A binder for this site on a bacterial MoaD/ThiS family protein has to cover a mostly nonpolar surface, rich in alanine, leucine and proline, while accommodating the charged side chains around it. Burying the nonpolar part can pay well, but any polar group buried along with it gives up water and needs a partner in return. All structures and binding changes described here are predictions from a computational model, not observations.

The target sequence: MASVVLPAALRDVAGRDGRIEIDARNVRELFRRLREAYPALAELTEAGLAVSIDGEIVPDPMLEELRPDSEVHFLPQIGGG

The starting binder, a 122-residue nanobody: QVQLQESGGGSVQAGGSLKLSCAASGRTDDIFIMGWFRQAPGQDREFVATIFKRGGAAYADSVKGRFTISRDNAKNTGYLQMNSLKPEDTAVYYCAAISLEDLDPPWDFGYWGQGTQVTVSS

A model of the two together, with the target as the first chain:
């Protein structure tokens, strides 16, 4: 399962200490399943944020493939939206 | 730079209601998440609720169904409506915010108010 690491500000909203395990083949599916499991986080997935996938920054991530144990972090969007 | 000021705290009897306000000033255009936390004497600070810019909200289990977080982006003000108050809700309540420009890992709330006391007597 892929591991989603939330911003620290959201650690109490979902998951275990800000970490959520989700089974997904790519980032689009990861975000969809995240929104289904935690509707309150929908805006996080819709803000146009880049992600880090296993330490590699991905500015436009939606179809990026995930390994079964990928670690995904939300990143600030350089230059906005 | 964002400054936060809470208001609306006070004393009420159990079962009563209060509405807290959190007025934001300074560079408020990019406030992405506002939150409310509380701290009772001798305890760690506890998450109460968060709200995103477009209104997505989440609550601690202990307050679901009783508390409602909201924000008015035109006024740069967040609110916490607290209904059916219990003595265990007695605490200092803090408003917090994070903006998109505050993007240093680990992306914790970077702006905090001074707190407002809520006392619920039985």
């Amino acid at each position: 399962m892929a591991s989603v690491v939330l911003p620290a500000a959201l650690r109490d909203v979902a998951g275990r200490d800000g970490r959520i395990e989700i089974d997904a083949r790519n980032v689009r599916e990861l975000f969809r399943r995240l929104r289904e499991a935690y509707p309150a986080l929908a805006e996080l997935t819709e803000a146009g944020l880049a992600v880090s996938i296993d330490g590699e920054i991905v500015p436009d991530p939606m179809l990026e493939e995930l390994r079964p144990d990928s670690e995904v972090h939300f990143l600030p969007q350089i230059g906005g939206g | 730079q964002v400054q936060l000021q809470e208001s609306g705290g006070g004393s009420v009897q159990a079962g009563g209601s209060l509405k807290l306000s959190c007025a934001a000033s300074g560079r408020t255009d990019d406030i992405f998440i506002m939150g409310w936390f509380r701290q009772a004497p001798g305890q760690d600070r506890e998450f109460v609720a968060t709200i995103f810019k477009r209104g997505g909200a989440a609550y601690a289990d202990s307050v679901k169904g009783r508390f409602t977080i909201s924000r008015d982006n035109a006024k740069n003000t967040g609110y916490l409506q607290m209904n059916s108050l219990k003595p265990e809700d007695t605490a200092v309540y803090y408003c917090a915010a994070i903006s998109l420009e505050d993007l240093d890992p680990p992306w914790d709330f970077g702006y905090w108010g001074q707190g407002t006391q809520v006392t619920v007597s039985s």

Numbering is sequential along each chain, with no antibody scheme applied. At the outset, the nanobody's CDR2 lies against the target's helical stretch from Leu41 to Glu46, while CDR3 covers the target's Pro7 to Ala9 and Phe74 to Pro76. Each design makes substitutions in the nanobody and is compared with the template, the best sequence so far.

## Design 1: position 54

Arg54Glu, in CDR2, is strongly disfavored by the calculation. The arginine forms salt bridges with the target's Glu43 and Glu46, and also packs against Glu43 and makes a backbone hydrogen bond to it. The variant has no reliable binding pose. The likely cause is that glutamate replaces attraction to two carboxylates with repulsion.

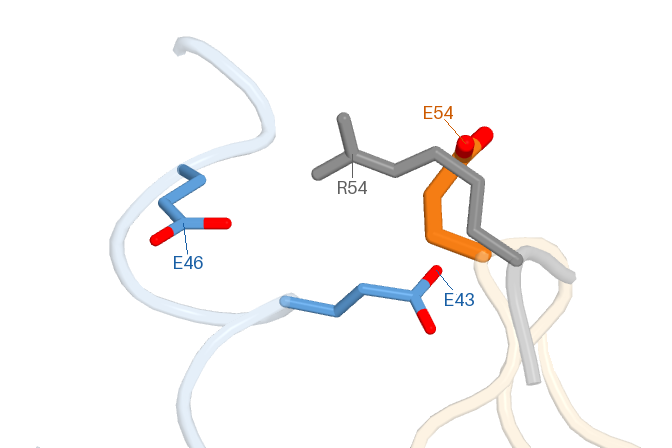
Arg54Glu, laid onto the template's pose near the target's Glu43 and Glu46, with the old side chain gray, the new one orange and target residues blue. The close-ups each come from a single predicted structure, whose polar contacts are dashed; some don't hold up in repeat predictions, and the text doesn't count them.

## Design 2: positions 54, 58 and 107

With Arg54His + Ala58Leu + Trp107Val, predicted binding is much weaker, and the model cannot place the nanobody with confidence. Histidine is a short, mostly neutral stand-in for the salt-bridging arginine, and leucine adds bulk where Ala58 meets the target's Val13. In CDR3, valine is much smaller than Trp107, which spans the target's Pro7, Phe74, Leu75 and Pro76. Any of the three could be responsible.

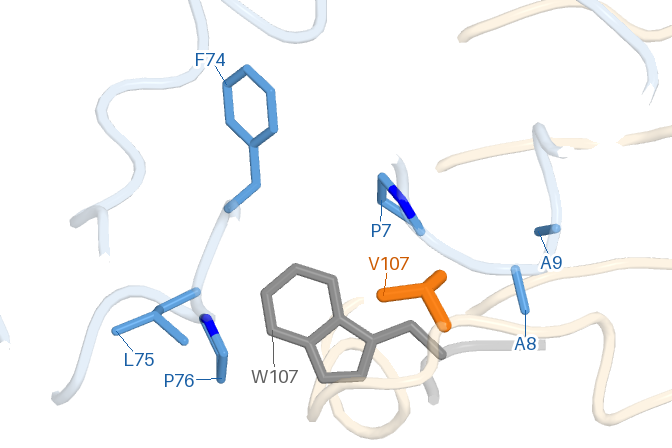
Trp107Val, overlaid on the template's pose, with the target's Pro7 to Ala9 and Phe74 to Pro76.

## Design 3: positions 50, 52 and 54

Thr50Gly + Phe52Ala + Arg54Met, all in CDR2, is predicted to be very harmful. Thr50 only grazes the target's Leu10 and Val13, but Phe52 packs against its Leu10, Leu41, Glu43 and Leu44. Alanine would leave that space largely empty, and methionine cannot form the salt bridges of Arg54. No dependable pose emerges, and the individual costs cannot be separated.

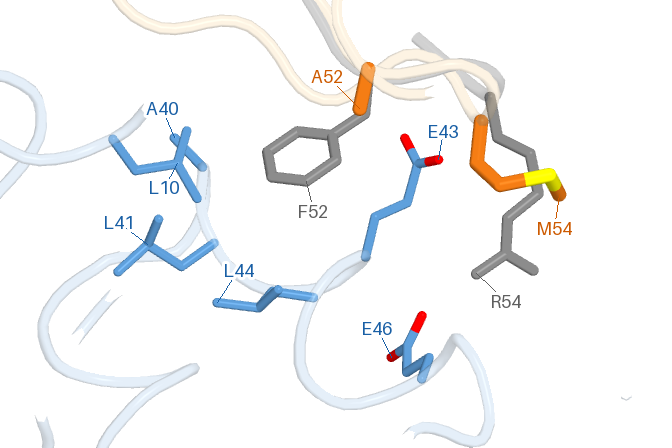
Phe52Ala and Arg54Met, superimposed on the template's pose, with target residues including Leu10, Leu41, Glu43, Leu44 and Glu46.

## Design 4: position 50

The calculation strongly disfavors Thr50Tyr. The small threonine sits just within reach of the target's Leu10 and Val13, and with tyrosine there the binding mode becomes uncertain. A light contact need not mean spare room, and the ring probably does not fit.

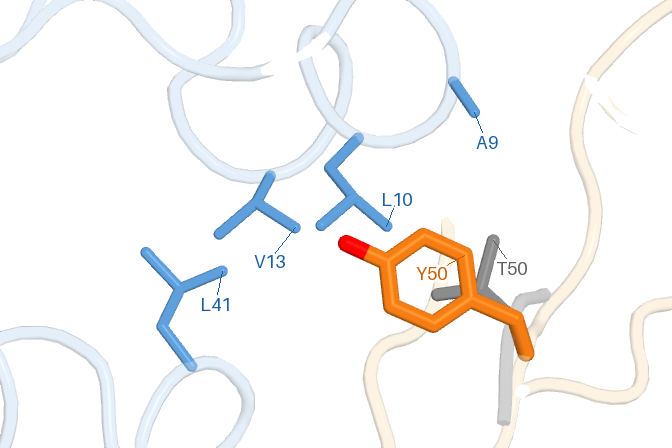
Thr50Tyr with the target's Ala9, Leu10, Val13 and Leu41.

## Design 5: positions 52, 58 and 104

Phe52Leu + Ala58Ser + Asp104His gives stronger predicted binding and becomes the template. Leu52 keeps the packing on the target's Glu43 and Leu44 but loses the phenylalanine's contacts with Leu10 and Leu41. Ser58 rests on the target's Val13, as alanine did. In CDR3, Asp104 had no consistent contact, whereas His104 brushes the target's Pro76. These contacts do not explain the gain, which belongs to the three substitutions together.

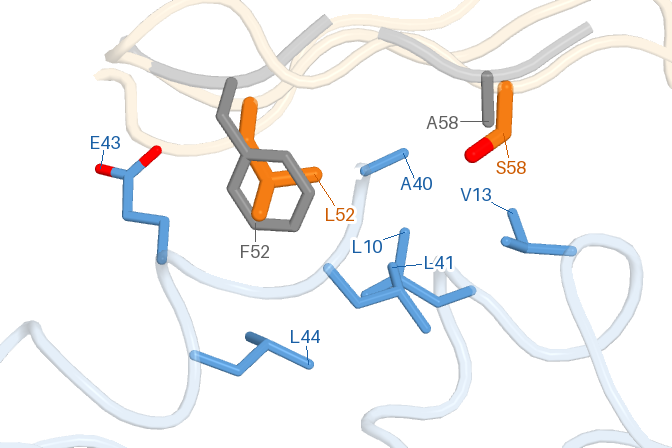
Phe52Leu and Ala58Ser, with the target's Leu10, Val13, Ala40, Leu41, Glu43 and Leu44.

## Design 6: position 58

Predicted binding is weaker with Ser58Tyr. Tyrosine packs against the target's Val13 just as serine does, so the larger side chain finds no additional partner. The ring may be awkward to accommodate, though the contacts show no specific fault.

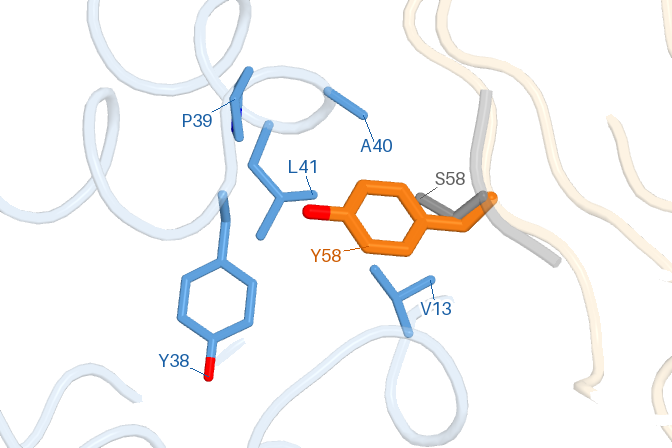
Ser58Tyr beside the target's Val13 and Tyr38 to Leu41.

## Design 7: position 109

Phe109Ser, in CDR3, is predicted to do considerable harm. The phenylalanine packs on the target's Ala9, and without it the model finds no convincing complex. Serine is too small and polar to cover that methyl group in the same way, and the ring may also help support the loop.

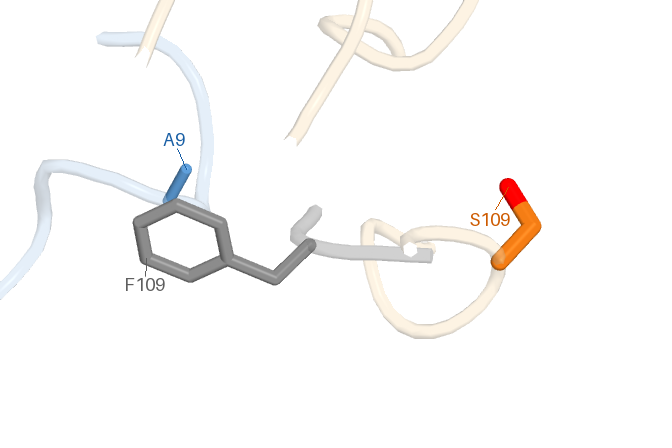
Phe109Ser, placed on the template's pose, next to the target's Ala9.

## Design 8: position 52

Leu52Asn makes predicted binding much weaker. Leucine lies against the target's Glu43 and Leu44, while the asparagine variant has no trustworthy pose. The two side chains are similar in size, which points to polarity as the problem: an amide would shed water to sit on a largely nonpolar patch.

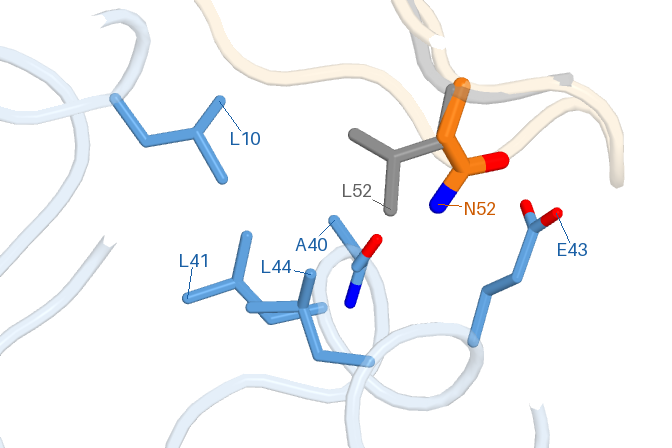
Leu52Asn, laid onto the template's pose, among the target's Leu10, Ala40, Leu41, Glu43 and Leu44.

## Design 9: positions 32 and 108

Phe32Tyr + Asp108Glu is heavily disfavored by the calculation. In the template, Phe32 of CDR1 packs on the target's Glu43, Leu44 and Ala47, and Asp108 of CDR3 touches its Ala8 and forms a salt bridge with Arg11. Both substitutions are conservative, yet the pose is no longer well defined. The added hydroxyl may lack room, or the longer acid may misplace its charge.

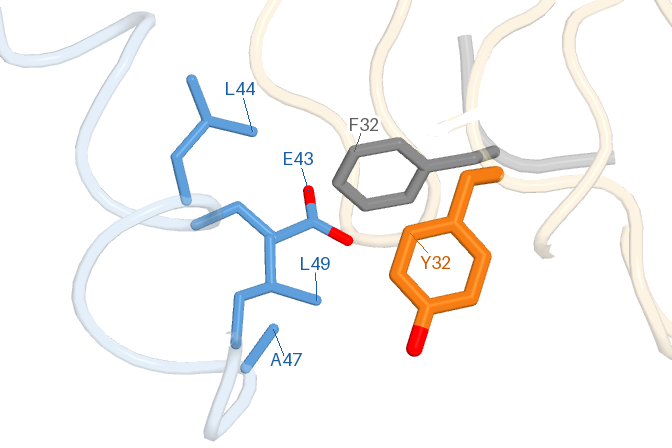
Phe32Tyr with the target's Glu43, Leu44, Ala47 and Leu49.

## Design 10: positions 56 and 102

For Gly56Asp + Asp102Ser, predicted binding is far weaker, with no confident placement of the nanobody. Gly56 in CDR2 only skims the target's Ala40, and Asp102 in CDR3 its Pro76, so the old contacts explain little. Aspartate at 56 may restrict a turn that relies on glycine, or bring negative charge too near the target's Glu43, but the effect of Ser102 cannot be excluded.

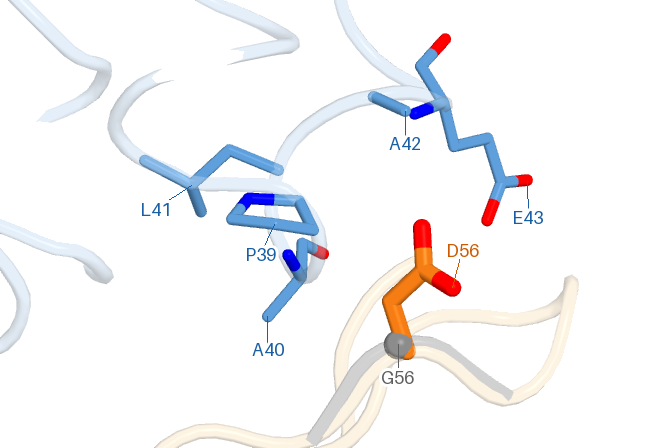
Gly56Asp, overlaid on the template's pose, alongside the target's Pro39 to Glu43.

## Design 11: position 57

Ala57Thr is predicted to be very harmful. The alanine, in CDR2, makes only glancing contact with the target's Ala40, yet the threonine variant cannot be docked with confidence. So slight a contact does not account for the loss; perhaps a beta-branched residue disturbs the shape of the loop.

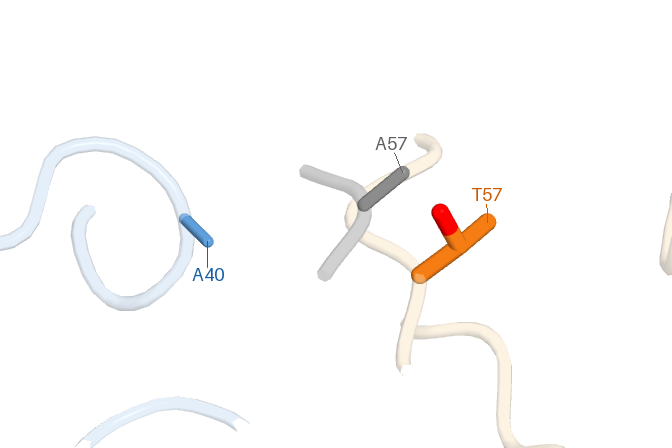
Ala57Thr near the target's Ala40.

## Design 12: position 58

The calculation disfavors Ser58Trp. Tryptophan keeps serine's contact with the target's Val13, but the interface shifts around it. The nanobody's Leu52 reaches the target's Leu10, and Phe32 trades the target's Glu43 for Pro76. Taken with the tyrosine result, this suggests that a large ring at 58 is accommodated only at a cost.

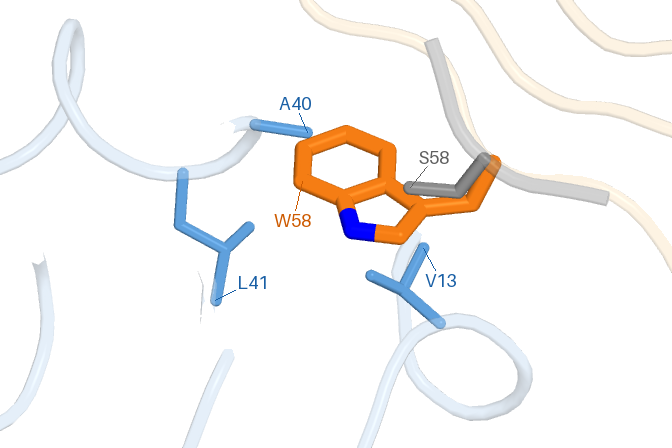
Ser58Trp with the target's Val13, Ala40 and Leu41.

## Design 13: positions 32 and 52

Phe32Ile + Leu52Pro leaves predicted binding much weaker and the pose unresolved. Both original residues pack on the target's Glu43 and Leu44, and Phe32 also covers its Ala47. The replacements are nonpolar too, but isoleucine lacks the flat ring, and proline constrains the backbone and removes its amide hydrogen. Either change of shape could spoil the fit.

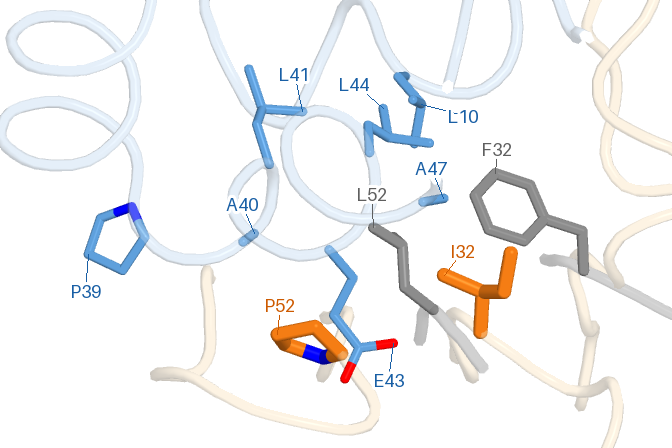
Leu52Pro and Phe32Ile, with target residues including Leu10, Leu41, Glu43, Leu44 and Ala47.

## Design 14: positions 101 and 107

Glu101Arg + Trp107Arg, both in CDR3, is favored by the calculation and is carried forward as the template. Glu101 had no lasting contact, and Arg101 just reaches the target's Pro76. Trp107 packed on the target's Pro7, Leu49, Leu75 and Pro76 and made backbone hydrogen bonds with Ala8 and Ala9; Arg107 only brushes those two alanines.

The nanobody's Pro106 and Asp108 also lose their hold on the target's Ala8. In exchange, Leu100 packs on the target's Leu49, framework Phe47 on its Val13, and Arg54 regains a salt bridge with Glu43. The loop seems to settle differently, and the added positive charge may suit the site's acidic residues, but neither arginine can be credited alone.

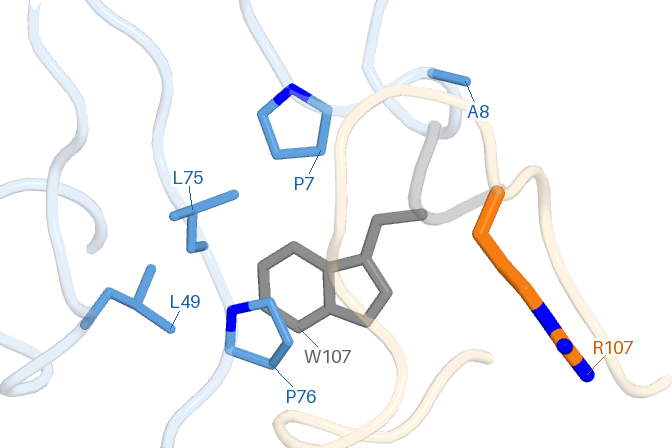
Trp107Arg with the target's Pro7, Ala8, Leu49, Leu75 and Pro76.

## Design 15: position 106

Pro106Asp is predicted to be helpful, and this sequence becomes the template. Proline and aspartate alike make only marginal contact with the target's Ala8, so the changes that matter appear to lie nearby. His104 takes over from Pro105 the backbone hydrogen bond to that Ala8 and packs on the target's Leu75, while Ile98 gains contact with its Ala9. Removing the proline's constraint plausibly lets CDR3 lie more closely against the surface.

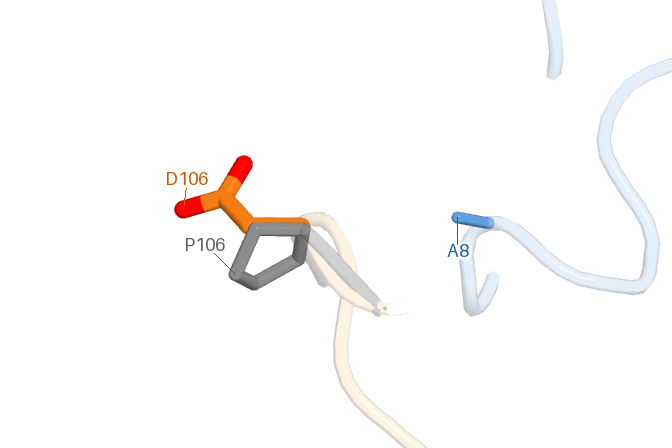
Pro106Asp beside the target's Ala8.

## Design 16: positions 52, 100 and 108

Predicted binding falls steeply with Leu52Tyr + Leu100Trp + Asp108Ser, and no reliable pose remains. In the template, Leu52 packs on the target's Leu41 and Glu43, and Leu100 on its Ala47 and Leu49. Larger rings could crowd both places, while serine gives up the salt bridge from Asp108 to the target's Arg11. Which matters most is unknown.

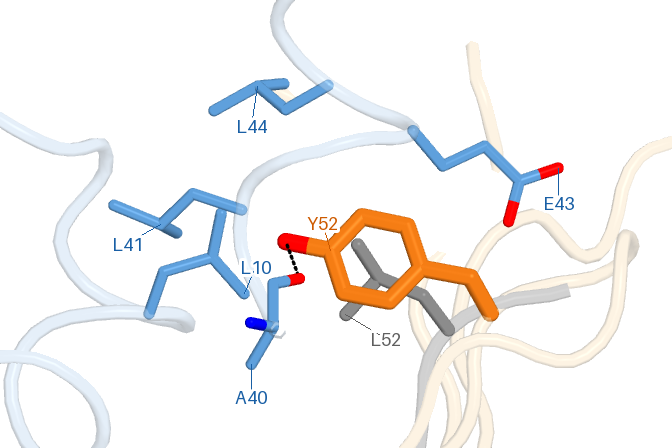
Leu52Tyr among the target's Leu10, Ala40, Leu41, Glu43 and Leu44.

## Design 17: positions 52, 103 and 106

Leu52His + Leu103Asn + Asp106Phe is strongly disfavored by the calculation, which yields no clear binding mode. Two packing leucines become polar: Leu52, against the target's Leu41 and Glu43, and Leu103, against its Pro7 and Leu49. Phenylalanine also adds bulk where Asp106 grazes the target's Ala8. Lost nonpolar packing would agree with the Leu52Asn result, though nothing here isolates it.

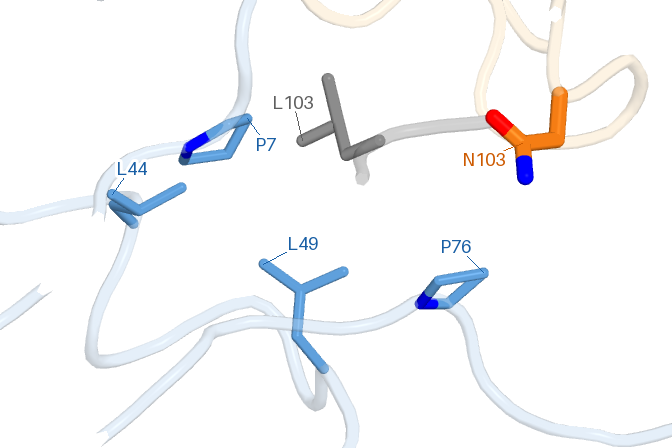
Leu103Asn, superimposed on the template's pose, with the target's Pro7, Leu44, Leu49 and Pro76.

## Design 18: positions 55 and 57

Gly55Leu + Ala57Asp is predicted to be very harmful. Gly55 has no persistent contact in the template, whereas Leu55 makes a backbone hydrogen bond to the target's Glu43; Asp57, like alanine, only skims its Ala40. Phe32 and Leu52 gain contact with the target's Leu44, but Leu52 leaves its Leu41, and Phe47 and Thr50 both come off its Val13. CDR2 appears to shift, and the new contacts evidently do not make up the cost.

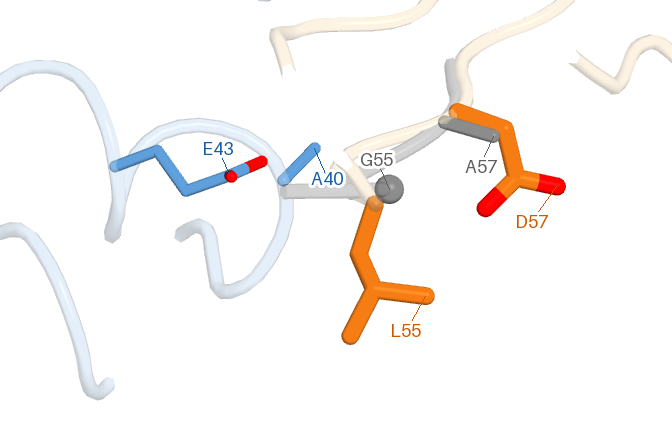
Gly55Leu and Ala57Asp, with the target's Ala40 and Glu43.

## What the predictions favor at this site

The best sequence overall is design 15, which carries Phe52Leu + Ala58Ser + Glu101Arg + Asp104His + Pro106Asp + Trp107Arg. Its predicted binding is much stronger than the starting nanobody's, and its interface is modelled with confidence.

The final sequence: QVQLQESGGGSVQAGGSLKLSCAASGRTDDIFIMGWFRQAPGQDREFVATILKRGGASYADSVKGRFTISRDNAKNTGYLQMNSLKPEDTAVYYCAAISLRDLHPDRDFGYWGQGTQVTVSS

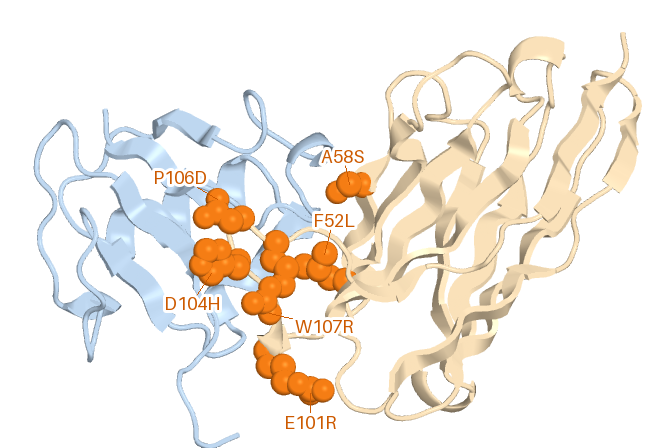
The whole final complex, with the target pale blue, the nanobody pale orange and the side chains that differ from the start as orange spheres.

The predictions favor a nonpolar center with matched charges at its edges. Arg54 faces the target's Glu43 and Glu46, and Asp108 pairs with its Arg11, although Asp108 was only ever changed alongside other residues. Between them, the model prefers a hydrophobic residue such as leucine at 52, against the target's Leu41 and Glu43, and retains Phe109 over its Ala9. Phe32, Ile33 and Phe47 add packing on the target's Ala47, Leu10 and Val13, respectively.

In CDR3, the favored arrangement spreads the contact over several residues and does without tryptophan at 107. Ile98, Leu100 and Leu103 cover the target's Ala9, Ala47, Leu49 and Pro7. His104 hydrogen-bonds through its backbone to the target's Ala8, and together with Pro105 lies on the strand around its Leu75, an arrangement that scores better with aspartate than proline at 106.

The calculations argue against an acid at 54, a small polar residue at 52 or 109, and large rings at 50 or 58. They also favor leaving the small residues at 55 to 57 alone, since every design that enlarged one of them has much weaker predicted binding, however little that residue touches the target.